# Mutational analysis of an antibody Fv designed against a Paenibacillus DUF7660 family protein

Target, a DUF7660 family protein from unclassified Paenibacillus: MGKPNDLIDHIKTKEDFIQFVSLLRDNLAHKPEEWENRALADYFDAIESWMQDMDGFYQNQNKETPADASWQLFASILMAAKYYE

Starting Fv, numbered sequentially along each chain: VH: QVQLVESGGGVVQPGRSLRLSCAASGFTFSSYAMHWVRQAPGKGLEWVALINSGGSNKYYSDSVKGRFTISRDNSKNTLYLQLKSLRPDDTAVYYCVGKIRLKGKPKVYHWGQGTLVTVSS VL: DIQMTQSPSSLSASIGDRVTITCRASRHSFYLPNWYQHKPGRAPKLLIYEASRLEAGVPSRFSGSGSGTDFTFTISSLQPEDFATYYCQQRYPGQTAFGGGTKVDIK

This is the structural model for those sequences.
Amino acid sequence: MGKPNDLIDHIKTKEDFIQFVSLLRDNLAHKPEEWENRALADYFDAIESWMQDMDGFYQNQNKETPADASWQLFASILMAAKYYE
Amino acid sequence: QVQLVESGGGVVQPGRSLRLSCAASGFTFSSYAMHWVRQAPGKGLEWVALINSGGSNKYYSDSVKGRFTISRDNSKNTLYLQLKSLRPDDTAVYYCVGKIRLKGKPKVYHWGQGTLVTVSS
Amino acid sequence: DIQMTQSPSSLSASIGDRVTITCRASRHSFYLPNWYQHKPGRAPKLLIYEASRLEAGVPSRFSGSGSGTDFTFTISSLQPEDFATYYCQQRYPGQTAFGGGTKVDIK
């Protein structure tokens, strides 16, 4: 099992995203301590905060912030929301 | 605008307890996770504890686990740290810290001025 | 067991010198690190957030760079007020880790 960021980089299809969501669900079940945002309200707050801040993340990787929605972007958001403060 | 004001520090004997408080203002306290960070004399910064916005998830450094308890009262905009079984190496300035977004600004860490705890043997 | 290895632990430099401080994280984080200036008797002051972004009111001689696990903080031309201890800080699930600090002394 590679790093979550490595998995996100390879997400291209809906099927890739479904698999990612399954892995994320399993991660919650087996490593709940990694999830600072376990209550649903906290998770949604983290999604909002991450999306407000994400431009910096992409700029530091010499990437443009995605202009359009994509399966990869959705996966990135869900991963960050796990613990984004 | 953001204010974090710690209190409750003092001089105590080893084995005793203290409760530190941090009064928060200038932001919606209940929306943010909060931390305690300490610095012993002549030493670096050491993270102590973290509590999520709702207060249900608490995390501690190994150095304090089992002895310290972080808590919060969102109705009073107050963060707490209960220090039990104090040792001389718990002597430090204790800082209240939060990663806070003010409207129109990036989300960054804000620090209080600290409260000194001295555990004299 | 997250570790931030900050180097050097101390350095001596003259006014006008370029100062470089590094931090290496023991693990990848989804967060990007912050850099602080700390002077005795004061709260740490945020200089750089998200690895490379300058906090409001901080002089442009301070900068940060890096990605992954390796990060660099630079003072391009050291000024008298810059003699302090500098810390990197990285956030992880369920914890925060600080570098051991770098004391910058005049010499």

All structures and outcomes reported here were computed, and none was measured.

## 1. Heavy-chain p.Ala33Ser + p.Asn52Arg

In the starting design, the first parent, heavy-chain Ala33 rested against target Glu85, and Asn52 only grazed target Glu36 and Asp42. Against the target, the variant was predicted to perform better than the parent, and it became the new parent. Ser33 hydrogen-bonded to target Glu85, while Arg52 formed a salt bridge with target Glu36 and a hydrogen bond with Asn37. A hydroxyl and a long cation plausibly suited these carboxylates, although their contributions were not separated.

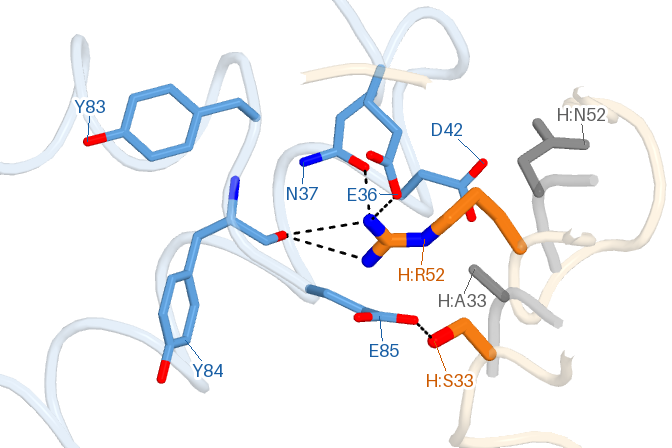
Heavy-chain p.Ala33Ser + p.Asn52Arg near target Glu36, Asn37 and Glu85, with old side chains gray, new ones orange and target residues blue. The close-ups each come from a single predicted structure, whose polar contacts are dashed; only those that persist from model to model count as bonds in the text.

## 2. Heavy-chain p.Arg52Asp + p.Ser56Ile + light-chain p.Gly94Asp

Heavy-chain Arg52 paired with target Glu36, which also bonded to the light-chain Gly94 backbone; heavy-chain Ser56 had no stable contact. Given these mutations, the variant was expected to fall far short of the parent in binding. No reliable pose emerged. Both aspartates replaced partners of target Glu36, making charge repulsion a likely cause.

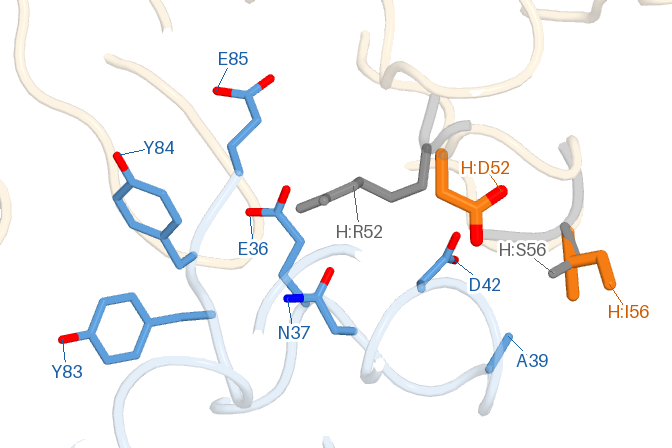
Heavy-chain p.Arg52Asp + p.Ser56Ile, overlaid on the parent's pose near target Glu36, Asn37 and Asp42.

## 3. Light-chain p.Phe30Ala + p.Tyr31Asn

Light-chain Phe30 lay against target Asn5 and Tyr83. Light-chain Tyr31 contacted target Tyr83 and Tyr84 and bonded to the backbone of Tyr83 and Glu85. Under this variant, the predicted interaction was strongly disfavoured, and the complex could not be modelled with confidence. Removing both rings probably stripped away much of the packing around the target's tyrosines.

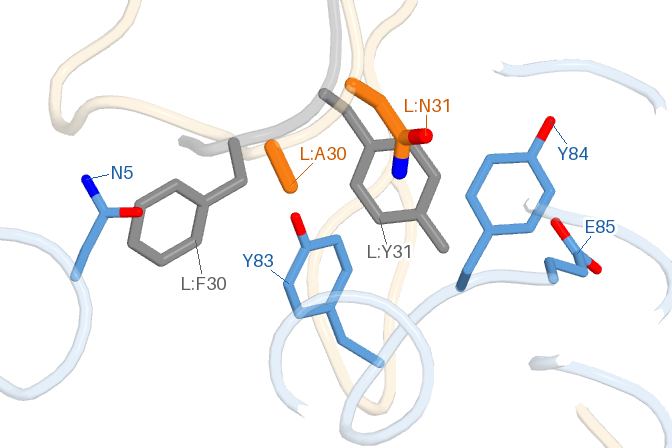
Light-chain p.Phe30Ala + p.Tyr31Asn, overlaid on the parent's pose near target Asn5, Tyr83 and Tyr84.

## 4. Heavy-chain p.His35Arg + p.Arg52Tyr

Heavy-chain His35 hydrogen-bonded to target Glu85, and Arg52 engaged target Glu36, Asn37 and Glu85. The variant performed far worse than the parent in the prediction, and its placement was uncertain. Tyrosine could not preserve the salt bridge, and arginine may have been too long for the space His35 occupied.

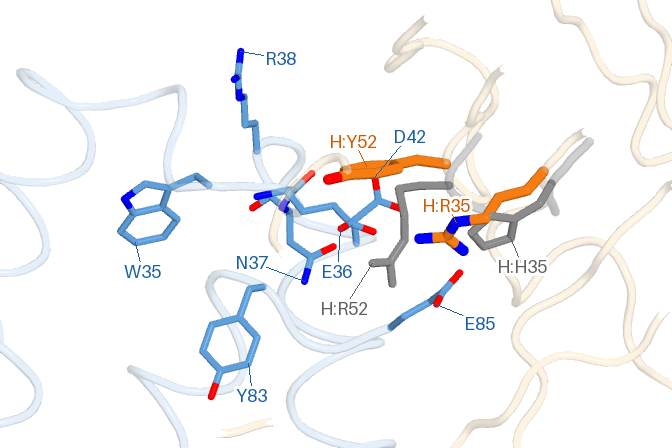
Heavy-chain p.His35Arg + p.Arg52Tyr, overlaid on the parent's pose near target Glu36, Asn37 and Glu85.

## 5. Heavy-chain p.Gly54Ala + light-chain p.Phe30Leu + p.Tyr31Asp

Heavy-chain Gly54 brushed target Asp42, while light-chain Phe30 and Tyr31 both packed against target Tyr83. The variant was expected to fall short of the parent in binding. Ala54 remained peripheral, and Leu30 reached target Phe57, Met79, Ala80 and Tyr83. Asp31 kept contact with target Tyr84 but lost the tyrosine's hydrogen bonds. That loss, with an added negative charge near target Glu85, may have outweighed the leucine's packing.

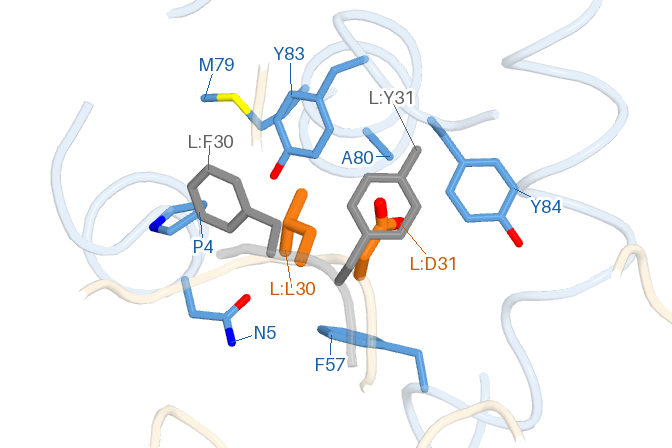
Light-chain p.Phe30Leu + p.Tyr31Asp near target Phe57, Met79, Tyr83 and Tyr84.

## 6. Light-chain p.Leu32Gln + p.Arg91His

Light-chain Leu32 touched target Asn60, and Arg91 formed salt bridges with target Glu36 and Glu85. With these mutations, the modelled interaction was heavily disfavoured, and no dependable pose was found. Histidine, shorter and mostly neutral, was unlikely to bridge both glutamates; the effect of Gln32 was unresolved.

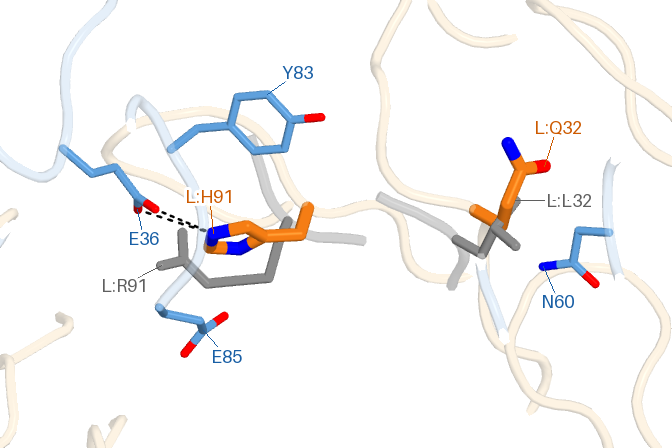
Light-chain p.Leu32Gln + p.Arg91His near target Glu36, Asn60 and Glu85.

## 7. Heavy-chain p.Tyr109Trp + light-chain p.Leu32Val + p.Gly94Lys

Heavy-chain Tyr109 hydrogen-bonded to target Glu85, light-chain Leu32 met target Asn60, and the light-chain Gly94 backbone bonded to target Glu36. Against the target, the variant was predicted to perform far worse than the parent. Its binding mode was undefined. Tryptophan lacked the tyrosine's hydroxyl, and lysine, despite its complementary charge, may have distorted a loop that relied on glycine.

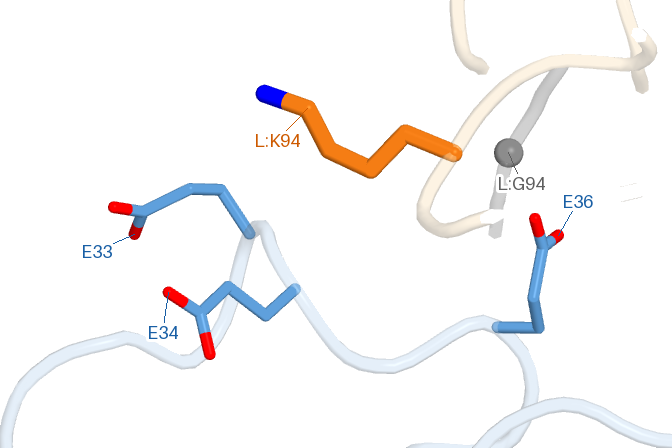
Light-chain p.Gly94Lys near target Glu33, Glu34 and Glu36.

## 8. Heavy-chain p.Gly54Glu + p.Arg101Gln

Heavy-chain Gly54 sat at the edge of target Asp42, while Arg101 bonded to target Gln52 and paired with Asp53. Given these mutations, computed binding fell well below the parent's, and no credible pose remained. Adding an acid and removing a base probably both worked against the target's acidic surface.

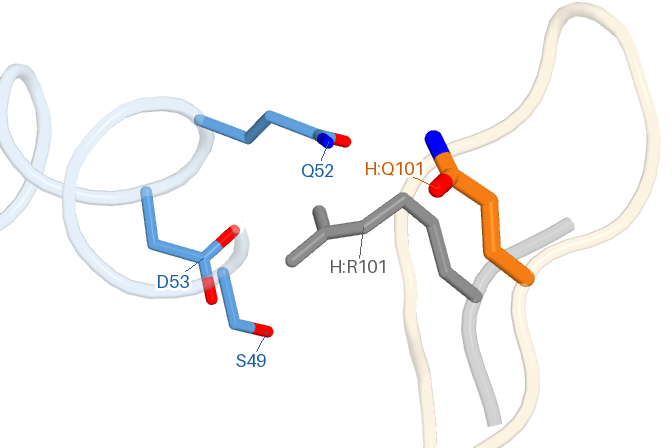
Heavy-chain p.Arg101Gln, overlaid on the parent's pose near target Ser49, Gln52 and Asp53.

## 9. Heavy-chain p.Tyr32His + light-chain p.Leu32Ile + p.Ala51Thr

Light-chain Leu32 contacted target Asn60, whereas heavy-chain Tyr32 and light-chain Ala51 had no persistent partners. Under this variant, the predicted interaction was strongly favoured, and it became the parent. Ile32 packed against target Gly56, Phe57 and Asn60, and Thr51 bonded to the target Gly56 backbone and touched Gln59. Heavy-chain His32 made no stable contact, and Arg101 switched its salt bridge from target Asp53 to Asp45. The branched light-chain residues probably fitted closely where target Gly56 left the helix exposed, though no mutation was tested alone.

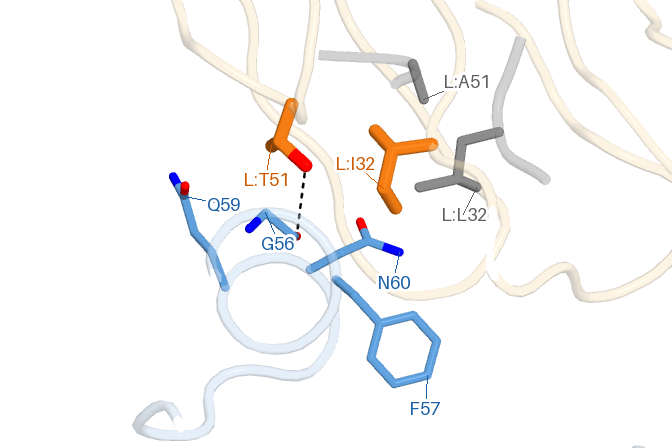
Light-chain p.Leu32Ile + p.Ala51Thr near target Gly56, Phe57, Gln59 and Asn60.

## 10. Heavy-chain p.Lys99Arg + p.Lys107Gly

Both heavy-chain lysines lay against target Glu85, and Lys107 also paired with target Asp45 and bonded to Ser49. The variant performed worse than the parent in the model. Arg99 gained bonds to target Asp53, Tyr84 and the Glu85 backbone, but Gly107 only skimmed target Asp53. Heavy-chain Ser33 lost its bond to target Glu85, and Arg101 returned from target Asp45 to Asp53. Giving up both salt bridges to target Asp45 may have cost more than Arg99 supplied.

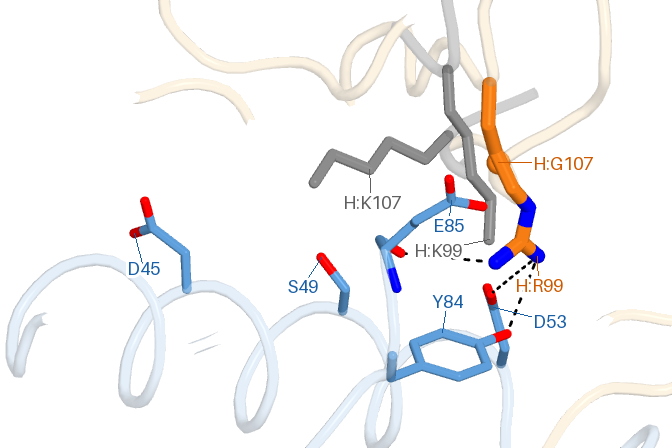
Heavy-chain p.Lys99Arg + p.Lys107Gly near target Asp45, Ser49, Asp53 and Glu85.

## 11. Heavy-chain p.Arg52Phe + p.Pro106Glu + light-chain p.Ser29Leu

Heavy-chain Arg52 bonded to target Glu36, Asn37 and the backbone of Tyr83 and Tyr84. Heavy-chain Pro106 had no lasting contact, and light-chain Ser29 hydrogen-bonded to target Tyr83. The variant was expected to bind far less well than the parent and could not be placed reliably. Two polar partners of the target had become hydrophobic and an acid had been added, any of which could have contributed.

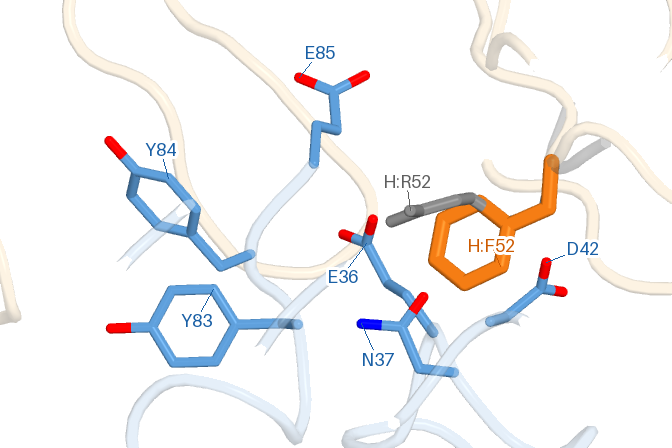
Heavy-chain p.Arg52Phe, overlaid on the parent's pose near target Glu36, Asn37, Tyr83 and Tyr84.

## 12. Heavy-chain p.Tyr109Trp + light-chain p.Tyr31Arg

Heavy-chain Tyr109 and light-chain Tyr31 both hydrogen-bonded to target Glu85, and Tyr31 also packed against target Tyr83 and Tyr84. Under this variant, the computed interaction was sharply disfavoured, with no trustworthy pose. Extra positive charge apparently could not replace the fit of the tyrosines. The tryptophan mutation, shared with variant 7, was again not isolated.

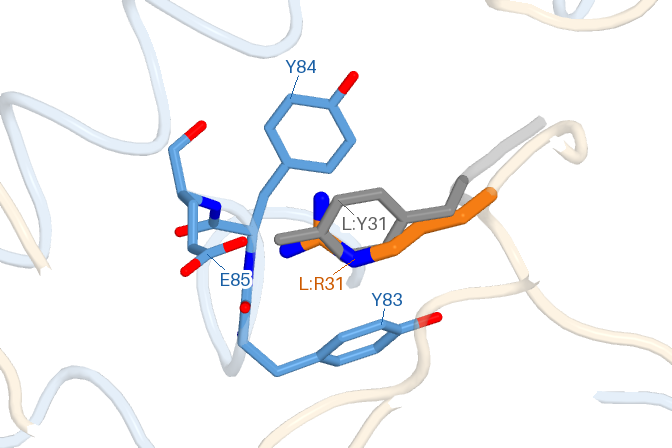
Light-chain p.Tyr31Arg, overlaid on the parent's pose near target Tyr83, Tyr84 and Glu85.

## 13. Heavy-chain p.Asn57Lys + light-chain p.Tyr92Phe

Heavy-chain Asn57 bonded to the target Glu36 backbone and lay against Arg38, while light-chain Tyr92 made only marginal contact with target Glu36 and Tyr83. Against the target, predicted performance was far worse than the parent's, and the pose was unresolved. Lysine may have broken the backbone bond and repelled target Arg38, a basic spot on this acidic face.

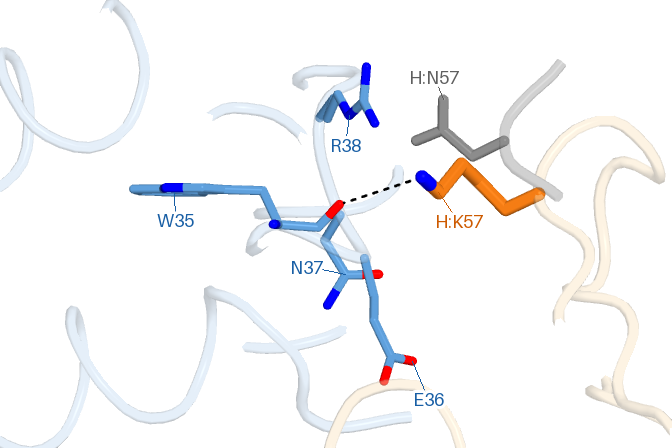
Heavy-chain p.Asn57Lys near target Trp35, Glu36 and Arg38.

## 14. Heavy-chain p.Arg52Lys + light-chain p.Glu55His

Heavy-chain Arg52 engaged target Glu36, Asn37 and Tyr83 through Glu85; light-chain Glu55 made no consistent contact. Given these mutations, the variant was expected to surpass the parent in binding, and it replaced the parent. Lys52 kept the bonds to target Glu36 and Asn37 but lost the other contacts, and His55 found no steady partner. Heavy-chain His35 gained packing against target Glu85, and Asn57 a bond to the target Trp35 backbone. The contacts did not clearly explain the gain; a slimmer cation or the removal of an acid may have helped.

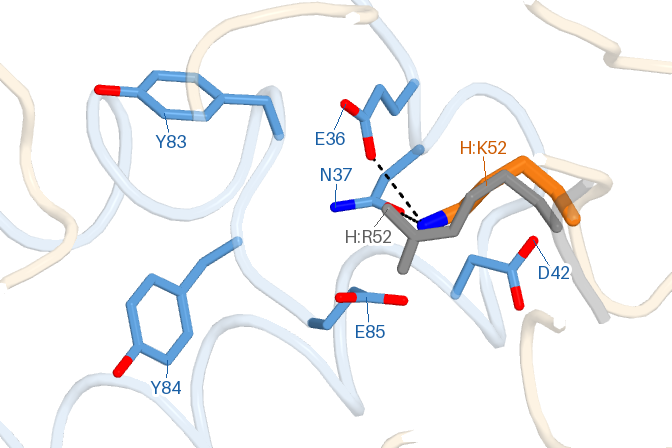
Heavy-chain p.Arg52Lys near target Glu36, Asn37, Tyr83 and Glu85.

## 15. Heavy-chain p.Ser53Arg + light-chain p.Phe30Ile + p.Glu50Lys

Heavy-chain Ser53 hydrogen-bonded to target Asp42, and light-chain Glu50 sat near the like-charged target Asp53. Light-chain Phe30 nestled among target Pro4, Trp50, Phe57, Ser76, Met79, Ala80 and Tyr83. With these mutations, the predicted interaction was disfavoured. Arg53 formed salt bridges with target Asp42 and Asp45, and Lys50 with target Asp53, which heavy-chain Lys99 no longer paired with. Ile30 lost target Pro4, Ser76 and Met79, along with its backbone bonds. Poorer filling of this pocket may have outweighed the new charge pairs.

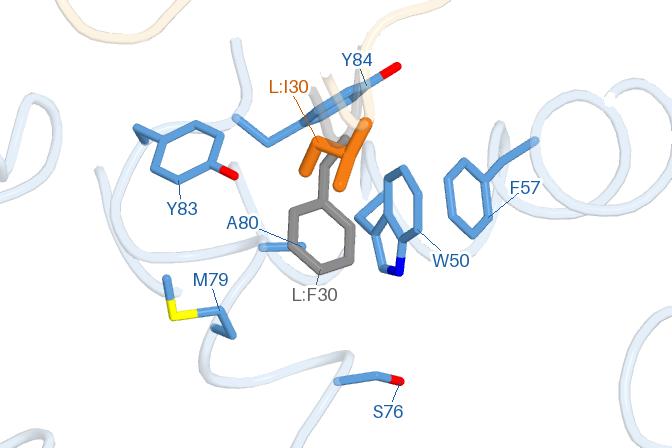
Light-chain p.Phe30Ile near target Trp50, Phe57, Met79 and Tyr83.

## 16. Light-chain p.Tyr31Leu + p.Arg91Asn

Light-chain Tyr31 packed against target Tyr83 and Tyr84 and bonded to the Glu85 backbone, while Arg91 bridged target Glu36 and Glu85. The variant was predicted to perform worse than the parent. Leu31 made only a backbone bond to target Asn60, and Asn91 a hydrogen bond to target Glu85. Additional packing by light-chain Ile32 apparently did not offset the lost ring and salt bridges.

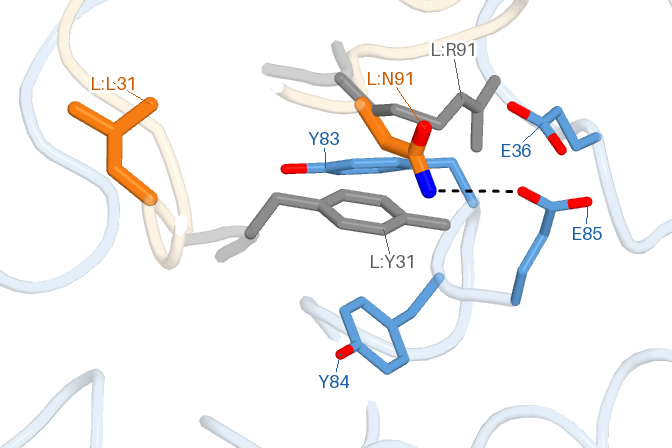
Light-chain p.Tyr31Leu + p.Arg91Asn near target Glu36, Tyr83, Tyr84 and Glu85.

## Final design and target preferences

Variant 14 was the best overall, with a confidently modelled interface and predicted binding far better than that of the starting design. It carried heavy-chain p.Tyr32His + p.Ala33Ser + p.Asn52Lys and light-chain p.Leu32Ile + p.Ala51Thr + p.Glu55His.

Final sequence: VH: QVQLVESGGGVVQPGRSLRLSCAASGFTFSSHSMHWVRQAPGKGLEWVALIKSGGSNKYYSDSVKGRFTISRDNSKNTLYLQLKSLRPDDTAVYYCVGKIRLKGKPKVYHWGQGTLVTVSS VL: DIQMTQSPSSLSASIGDRVTITCRASRHSFYIPNWYQHKPGRAPKLLIYETSRLHAGVPSRFSGSGSGTDFTFTISSLQPEDFATYYCQQRYPGQTAFGGGTKVDIK

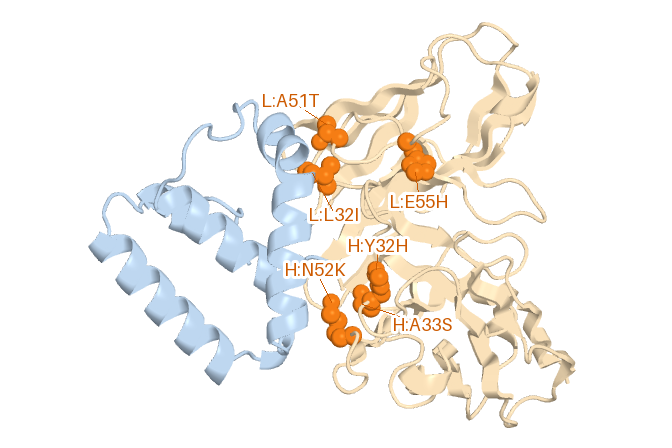
The final complex, with the target pale blue, the binder pale orange and side chains differing from the start as orange spheres.

Because mutations were always combined, the preferences of single positions remained inferences. The predictions favoured surrounding target Glu85 with hydrogen-bond donors (heavy-chain Ser33, His35 and Tyr109) and pairing target Glu36 with long cations (heavy-chain lysine or arginine at position 52, and light-chain Arg91). Heavy-chain Lys99, Arg101 and Lys107 complemented the acidic helix bearing target Asp45, Glu48 and Asp53.

They also favoured aromatic rings at light-chain positions 30 and 31, for the pocket around target Trp50, Phe57 and Tyr83 and the adjoining Tyr84, and compact branched residues, light-chain Ile32 and Thr51, against target Gly56 through Asn60. They weighed against adding acids near target carboxylates, placing a cation beside target Arg38, enlarging heavy-chain His35 or Tyr109 or light-chain Gly94, and trading aromatic packing for extra salt bridges.